# Reading a minibinder's interface with GDP-mannose pyrophosphatase

A leucine sits among charged side chains on one helix of our target, bacterial GDP-mannose pyrophosphatase. That helix, a neighboring strand and nearby loops form the site for a 73-residue minibinder.

Target sequence: MEVERVERSETVFAGRLLQVSRDHVLLADGRRAIREVAHHPGAVAILPIRDDGRIVFVRQYRYAVGKTLLEIPAGTREANEEPDACALRELEEETGYRAGRLRELIRFYVSPGWTDEELVVFVAEALSAGAAHPAGDERLHVVELAPEEAREALRTGSICDAKSVIALLGYFGWTLL

Starting binder: SKKEAFKEILKLLLLYLGSAKNRYVKEVKEIKKSKLSKKEKKKKIAEALTKFKNRAIGYMKVMGKRMKKVANQ

Predicted complex (target, then binder):
């Protein structure tokens, strides 16, 4: 159960998204260590499934890797925003789709060796584009794939960000049975 | 039509609020059944209520934005 105890903590960076702390901790065996953590408010991702089974993705430029990736819709939680409300907001903002049904698929820490970011993946079903915002071409570049196309994209690495890979593997593995 | 769009937005809002209420009720029942102390149960029930309120606020913000878009068509 126990835990490294924080003896001293300092913020060494505070940006728009990330806050980095440097903590001096006491280990269970009495040794001292330094832990550097990038704090993140948390994120959601949405696996949107159309009634015909097609899966909705977006193309998104990712500055950190210098590439446009094919990803499921995703976004950062706002203050006091529960993950499911965040998922509804981000899905509509990025694609124009509204979910009639939303369920949590999986949640995970993205890289707990250095960040506390938790990501919650939802499956969104009973999609409608609504009268005010037809299917998503006005926000991000929306790409819709048949399930076999998404499986091929996984196999070839055309879909290669962690949340999209995890969502598809979970969805195909858990729904194929 | 604007009238039909508003009706659909309200229908979805009520559906999501009902789901959030049901999750809150279920969570409180599980906390009451647990082996936690009275103090811990009170804390966890207060946390569950806060989650429910934040979900409700979030749903209303999403649907409010949709209503504004429809009104501005």
């Amino acid at each position: 159960m126990e835990v490294e105890r924080v003896e001293r903590s300092e913020t060494v960076f505070a940006g728009r998204l990330l806050q980095v702390s440097r903590d001096h901790v006491l280990l269970a065996d009495g040794r001292r260590a330094i832990r550097e953590v990038a704090h993140h408010p948390g994120a959601v991702a949405i696996l949107p499934i159309r009634d015909d089974g097609r899966i909705v993705f977006v193309r998104q430029y990712r500055y950190a890797v210098g590439k446009t990736l094919l990803e499921i819709p995703a976004g950062t939680r706002e203050a006091n925003e529960e993950p499911d409300a965040c998922a509804l907001r981000e899905l509509e903002e990025e694609t124009g789709y509204r979910a009639g049904r939303l369920r949590e698929l999986i949640r995970f820490y993205v890289s707990p060796g250095w960040t506390d970011e938790e990501l919650v993946v939802f499956v969104a079903e009973a999609l409608s584009a609504g009268a005010a915002h037809p299917a998503g071409d006005e926000r991000l570049h929306v790409v819709e794939l048949a399930p076999e196309e998404a499986r091929e994209a996984l196999r070839t690495g055309s879909i290669c960000d962690a949340k999209s890979v995890i969502a598809l593997l979970g969805y195909f593995g858990w729904t194929l049975l | 039509s604007k009238k039909e769009a508003f009706k659909e937005i309200l229908k979805l809002l009520l559906l999501y609020l009902g789901s959030a209420k049901n999750r809150y009720v279920k969570e409180v029942k599980e906390i009451k059944k647990s082996k936690l102390s009275k103090k811990e149960k009170k804390k966890k029930i207060a946390e569950a209520l806060t989650k429910f309120k934040n979900r409700a606020i979030g749903y209303m913000k999403v649907m409010g934005k949709r209503m504004k878009k429809v009104a501005n068509q």

The leucine is the target's Leu88, flanked by Asp84, Arg89 and Glu92. The binder approaches it with two helices, carrying Tyr16 on the first and Tyr59 on the second.

All structures and effects here come from comparing computed models, not from measurement. Each trial is judged against the reference, the best design so far, and every replacement is in the binder.

## 1. M67F

Suppose a colleague says M67F binds more poorly than the reference. Would you agree? No, predicted binding is comparable. Neither methionine nor phenylalanine at this second-helix position makes steady contact with the target, so the ring apparently has nothing to add. Met67 stays.

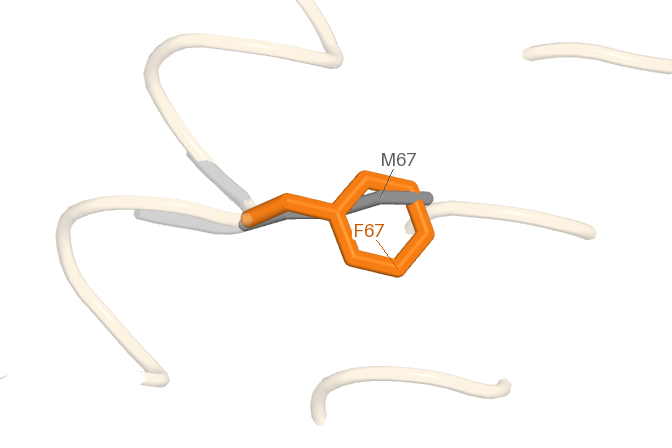
M67F, with no target residue near enough to draw; close-ups show old side chains in gray, new ones in orange and target residues in blue. Throughout, dashed lines are the polar contacts of just the one model drawn; some don't hold up in repeat predictions, and the text doesn't count them.

## 2. K69Q

With K69Q, is the complex more or less stable? About equally stable, the model predicts. The binder's Lys69, late in the second helix, only grazes the target's Ala132, and glutamine only brushes Glu92 and Arg98. One marginal contact seems as good as another, and the reference stands.

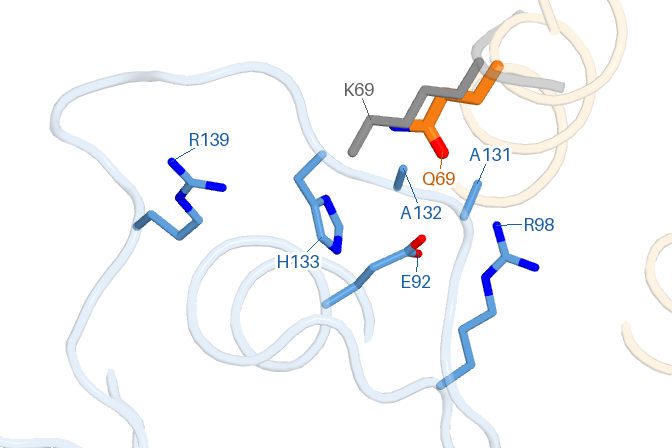
K69Q with target residues Glu92, Arg98, Ala131, Ala132, His133 and Arg139.

## 3. N54L, Y59R and K69W

What is your estimate for N54L, Y59R and K69W together: do they strengthen, weaken or preserve binding? They weaken it, by the computed estimate, and the binder cannot be placed reliably.

In the reference, its Asn54 and Lys69 hardly reach the target, whereas Tyr59 hydrogen-bonds to the target's Asp84 and rests against Asp84, Ala85 and Leu88. Losing that ring is a plausible cause, but this trial cannot separate the three replacements. None is kept.

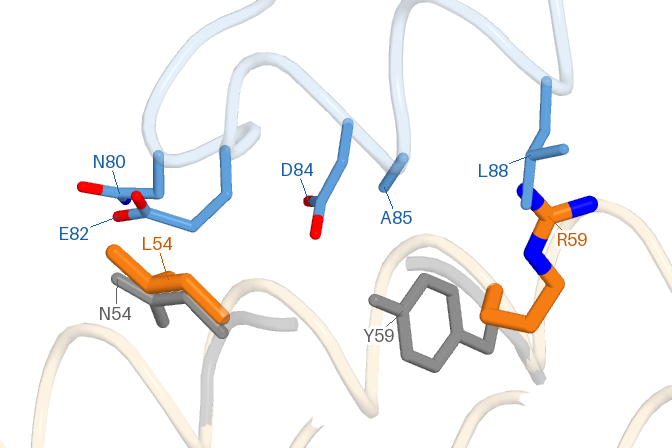
Y59R and N54L laid onto the earlier pose, with target residues Asn80, Glu82, Asp84, Ala85 and Leu88.

## 4. K65Q

Which way does affinity move with K65Q? Downward, in the prediction. The binder's Lys65, on the second helix, forms a salt bridge with the target's Glu93. Neutral glutamine cannot supply that charge, which may explain the result, though the variant's pose is too uncertain to say. Lysine stays.

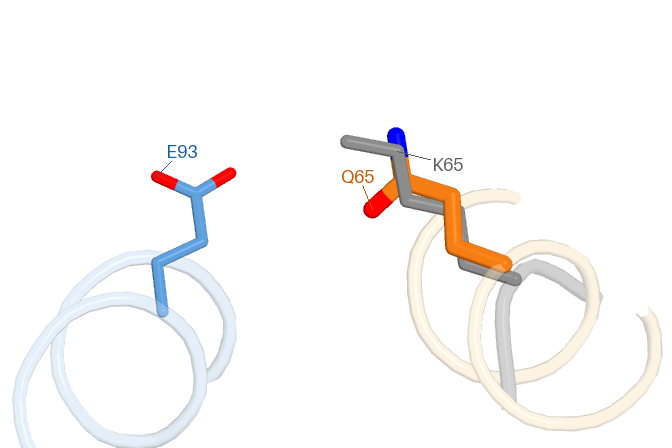
K65Q with the target's Glu93.

## 5. M60K

Is our colleague justified in thinking that M60K binds more poorly? Yes, according to the model, which finds no dependable pose. The binder's Met60 has no steady target contact, so the interface offers no explanation. Perhaps a charge here disturbs the packing of the binder's own helices. We keep methionine.

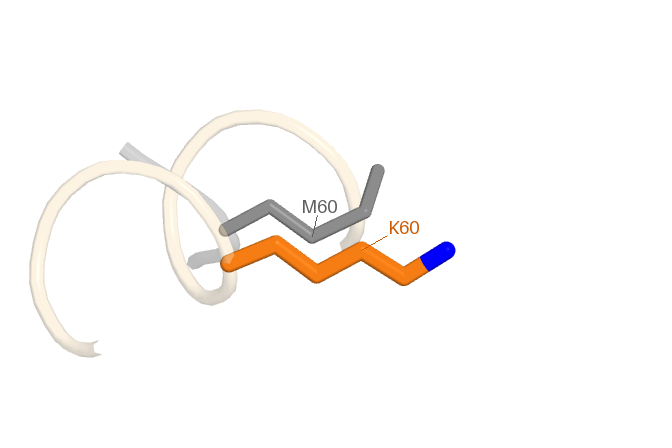
M60K, with no target residue close enough to show.

## 6. S19F

Would S19F make the complex more or less stable? Less stable, as modelled. The binder's Ser19, on the first helix, has no steady partner on the target, and phenylalanine leaves the placement uncertain. A large ring may crowd this spot, but no contact demonstrates that. Serine remains.

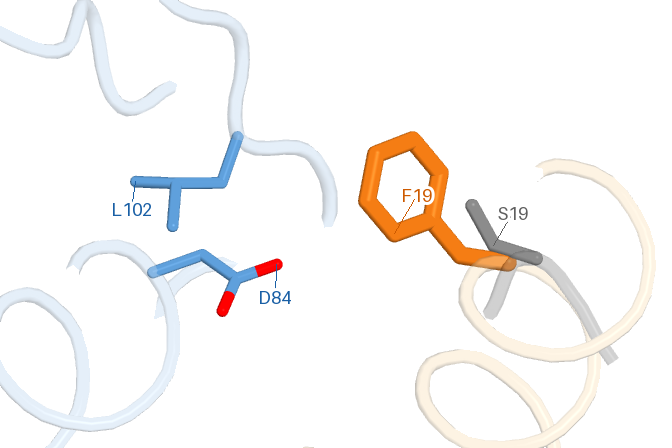
S19F with the target's Asp84 and Leu102.

## 7. Y16F

Would you estimate that Y16F strengthens, weakens or preserves binding? It strengthens it, by this prediction. The binder's Tyr16 lies against the target's Leu88 and hydrogen-bonds to the backbone of Ala99. Phenylalanine gives up that bond but nestles against Leu88, Ala99 and Gly100.

Such small strand residues leave room for a flat ring, and here the packing seems to outweigh the lost hydroxyl. This variant becomes the reference.

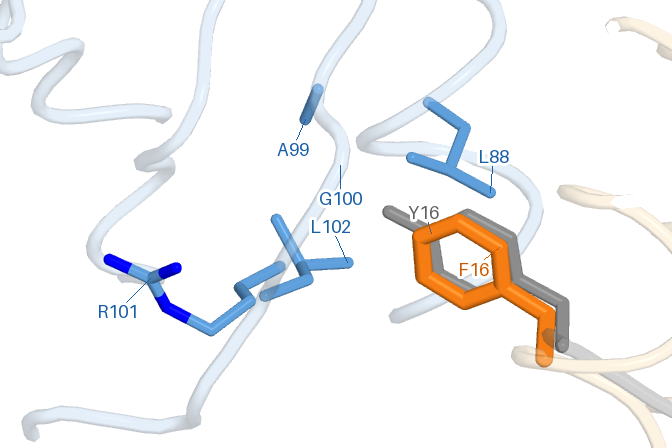
Y16F with target residues Leu88, Ala99, Gly100, Arg101 and Leu102.

## 8. K51R

In which direction does K51R take the affinity? Upward, the model says. At this second-helix position, lysine and arginine both lean on the target's loop residue Glu82. Arginine's broad, charged tip may suit that acidic neighbor better, although the unchanged contact does not establish why. Arg51 joins Phe16 in the reference.

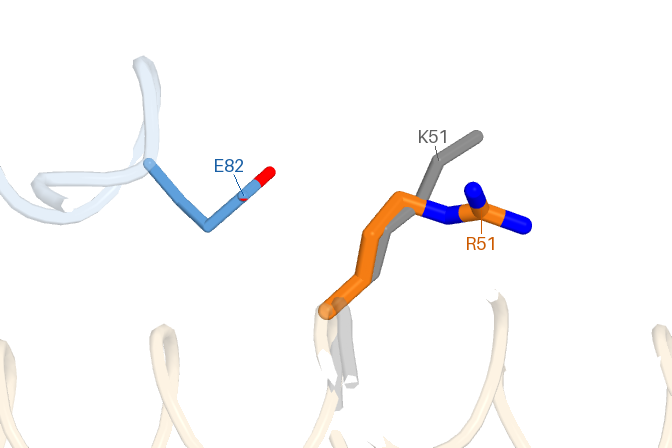
K51R with the target's Glu82.

## 9. L15Y, F16Y and R66W

Our colleague expects L15Y, F16Y and R66W together to bind more poorly. Does the model agree? No, it predicts stronger binding.

The binder's Tyr15, like the leucine before it, only skims the target's strand. Its restored Tyr16 regains the hydrogen bond to the target's Ala99 backbone and touches Leu88 and Leu102.

The binder's Arg66 had a salt bridge with the target's Glu92, but also sat near the like charge of Arg98. Tryptophan lies against both and reaches Leu88. Meanwhile, the binder's Lys69 picks up a salt bridge to Glu92, and its Val62 gains contact with Leu88.

Relieving repulsion while covering the leucine is an attractive explanation, but no replacement is tested alone here. All three enter the reference.

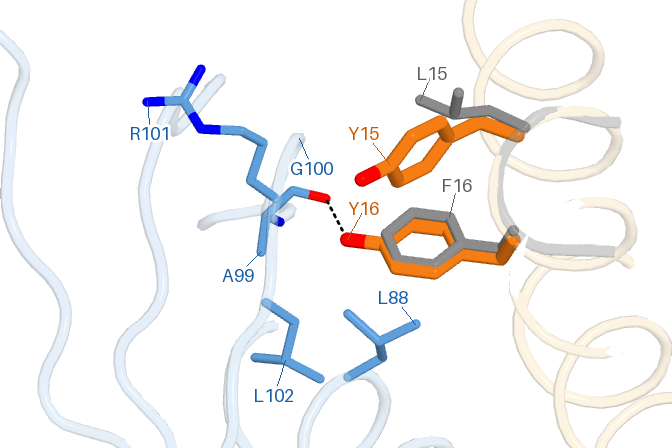
F16Y and L15Y with target residues Leu88, Ala99, Gly100, Arg101 and Leu102.

## 10. K69E

If K69E goes in, does the complex gain or lose stability? It is predicted to be much less stable. The binder's Lys69 now pairs with the target's Glu92 and rests on His133. Glutamate holds no steady contact, presumably because acid repels acid.

The pose shifts too. The binder's Val62 gains contact with the target's Ala85, but its Arg23 and Arg55 lose contacts with Asp84, and its Arg51 leaves Glu82. Why was glutamine tolerated earlier? It is neutral, and there was no salt bridge to lose then. Lysine stays.

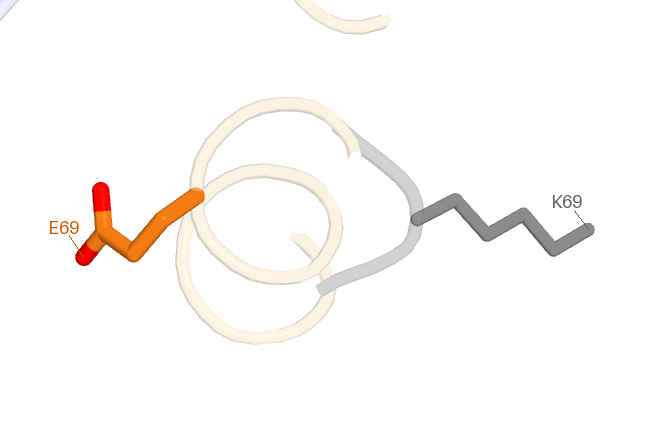
K69E, with the old binder laid onto the new pose and no target residue within drawing range.

## 11. Y16H, R51K and R55N

Give your best estimate for Y16H, R51K and R55N: is binding strengthened, weakened or preserved? Greatly weakened, by the computed estimate.

The binder's His16 keeps the target's Leu88 and the Ala99 backbone bond, but trades Leu102 for Arg101. Its Lys51 still touches Glu82. Asn55 also touches Glu82, but lacks arginine's salt bridges to Glu82 and Asp84. Elsewhere, the binder's Tyr15 settles against Arg101, while its Tyr59 loses the hydrogen bond to Asp84 and its Val62 slips off Leu88.

Several losses may be adding up, and the reference is unchanged.

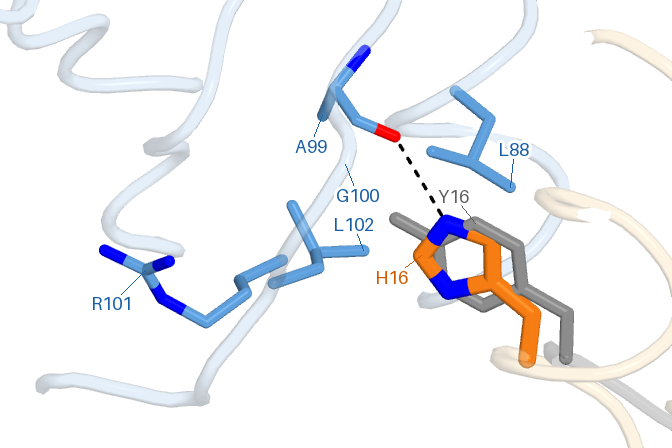
Y16H with target residues Leu88, Ala99, Gly100, Arg101 and Leu102.

## 12. R55N

Where does affinity go with R55N alone? Downward, as predicted by the model. The binder's Asn55, on the second helix, touches the target's Glu82 and hydrogen-bonds to Asp84, but a short neutral amide seems a poor substitute for a positive charge bridging both acids.

The drop is smaller than in the previous trial, suggesting that Y16H, R51K or both contributed there. Arg55 stays.

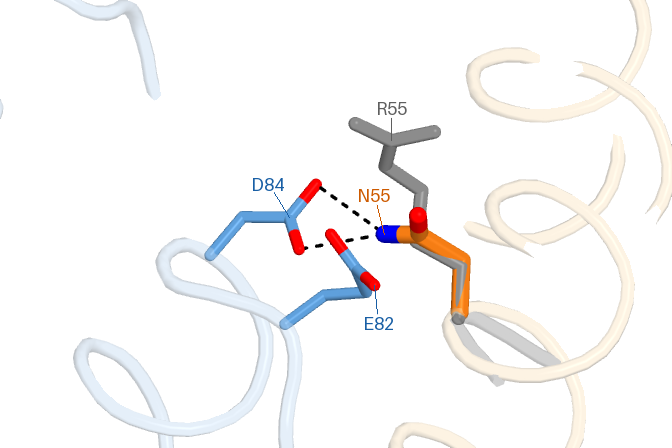
R55N with the target's Glu82 and Asp84.

## 13. L12R

Would our colleague be justified in saying that L12R binds more poorly? Yes, predicted binding is weaker. The binder's Leu12, on the first helix, rests on the target's Gly100. Arginine keeps that contact and adds hydrogen bonds to Ser128 and the backbones of Arg98 and Ala126. The binder's Tyr15 and Tyr16 also gain contacts along the strand.

These gains do not explain the decline. One possibility is the cost of confining a flexible, charged side chain near the target's own arginines. We keep leucine.

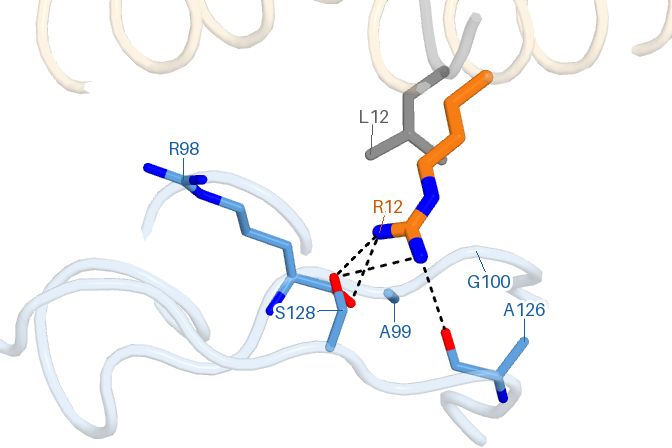
L12R with target residues Arg98, Ala99, Gly100, Ala126 and Ser128.

## 14. V62E

Is the complex more or less stable with V62E? Far less stable, in the prediction, and no reliable pose emerges. The binder's Val62, on the second helix, fits against the target's Leu88 and Arg89. Glutamate might seem a natural partner for that arginine, but it probably also forces a charge against the leucine, where shedding water is costly. Valine remains.

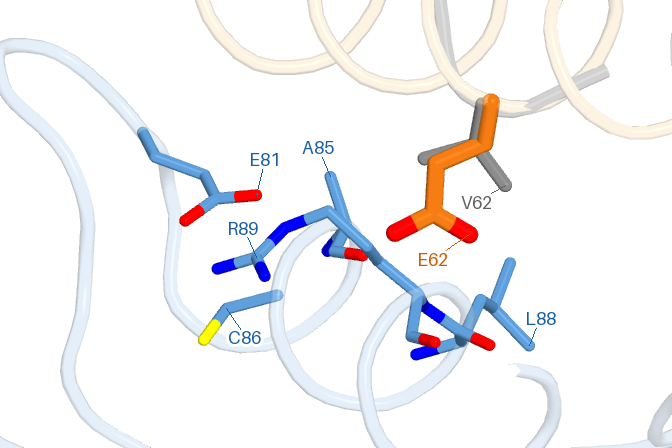
V62E laid onto the earlier pose, with target residues Glu81, Ala85, Cys86, Leu88 and Arg89.

## 15. I9R, R55L and Q73R

Would you estimate that I9R, R55L and Q73R strengthen, weaken or preserve binding? They weaken it greatly, by this prediction, and the binder adopts a different pose.

Its Ile9 had grazed the target's Arg98, and its terminal Gln73 had rested on Ala132. Neither new arginine finds a steady partner. The binder's Leu55 ends up against the target's Arg89, with the salt bridges to Glu82 and Asp84 gone. That loss echoes R55N, though the other replacements may share the blame. None is kept.

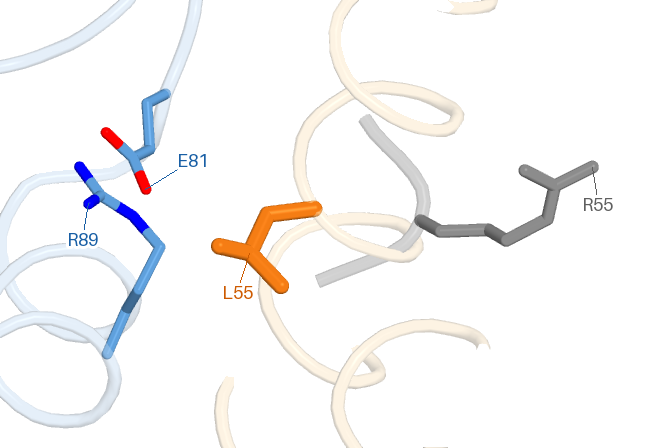
R55L, with the old binder laid onto the new pose, and the target's Glu81 and Arg89.

## What does this target want?

The best design comes from trial 9 and differs from the start by L15Y, K51R and R66W. Its predicted binding is far better than the starting binder's, and its interface is modelled with confidence.

Final binder: SKKEAFKEILKLLLYYLGSAKNRYVKEVKEIKKSKLSKKEKKKKIAEALTRFKNRAIGYMKVMGKWMKKVANQ

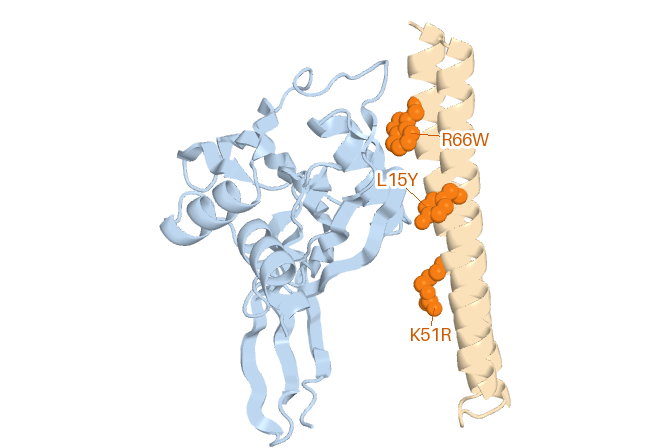
The final complex, with the target in pale blue, the binder in pale orange and side chains that differ from the start as orange spheres.

The predictions favor a nonpolar cover over the target's Leu88, supplied by the binder's Val62 and the rings at 16, 59 and 66. Phenylalanine beats tyrosine at 16 in the isolated comparison, although the best design carries tyrosine. Trp66 and Tyr15 are supported only as part of a combination.

Around that cover, the models favor positive charges facing the target's acids: the binder's Arg51 by Glu82, Arg55 across Glu82 and Asp84, Arg23 by Asp84, and Lys69 by Glu92. Lysine is also preferred to glutamine at 65, though its bridge to Glu93 is not among the final contacts.

They disfavor glutamate at binder positions 62 and 69, loss of the charge at 55, arginine at 12, phenylalanine at 19 and lysine at 60. Against this target, they favor matching each side chain to its surroundings over simply adding hydrogen bonds.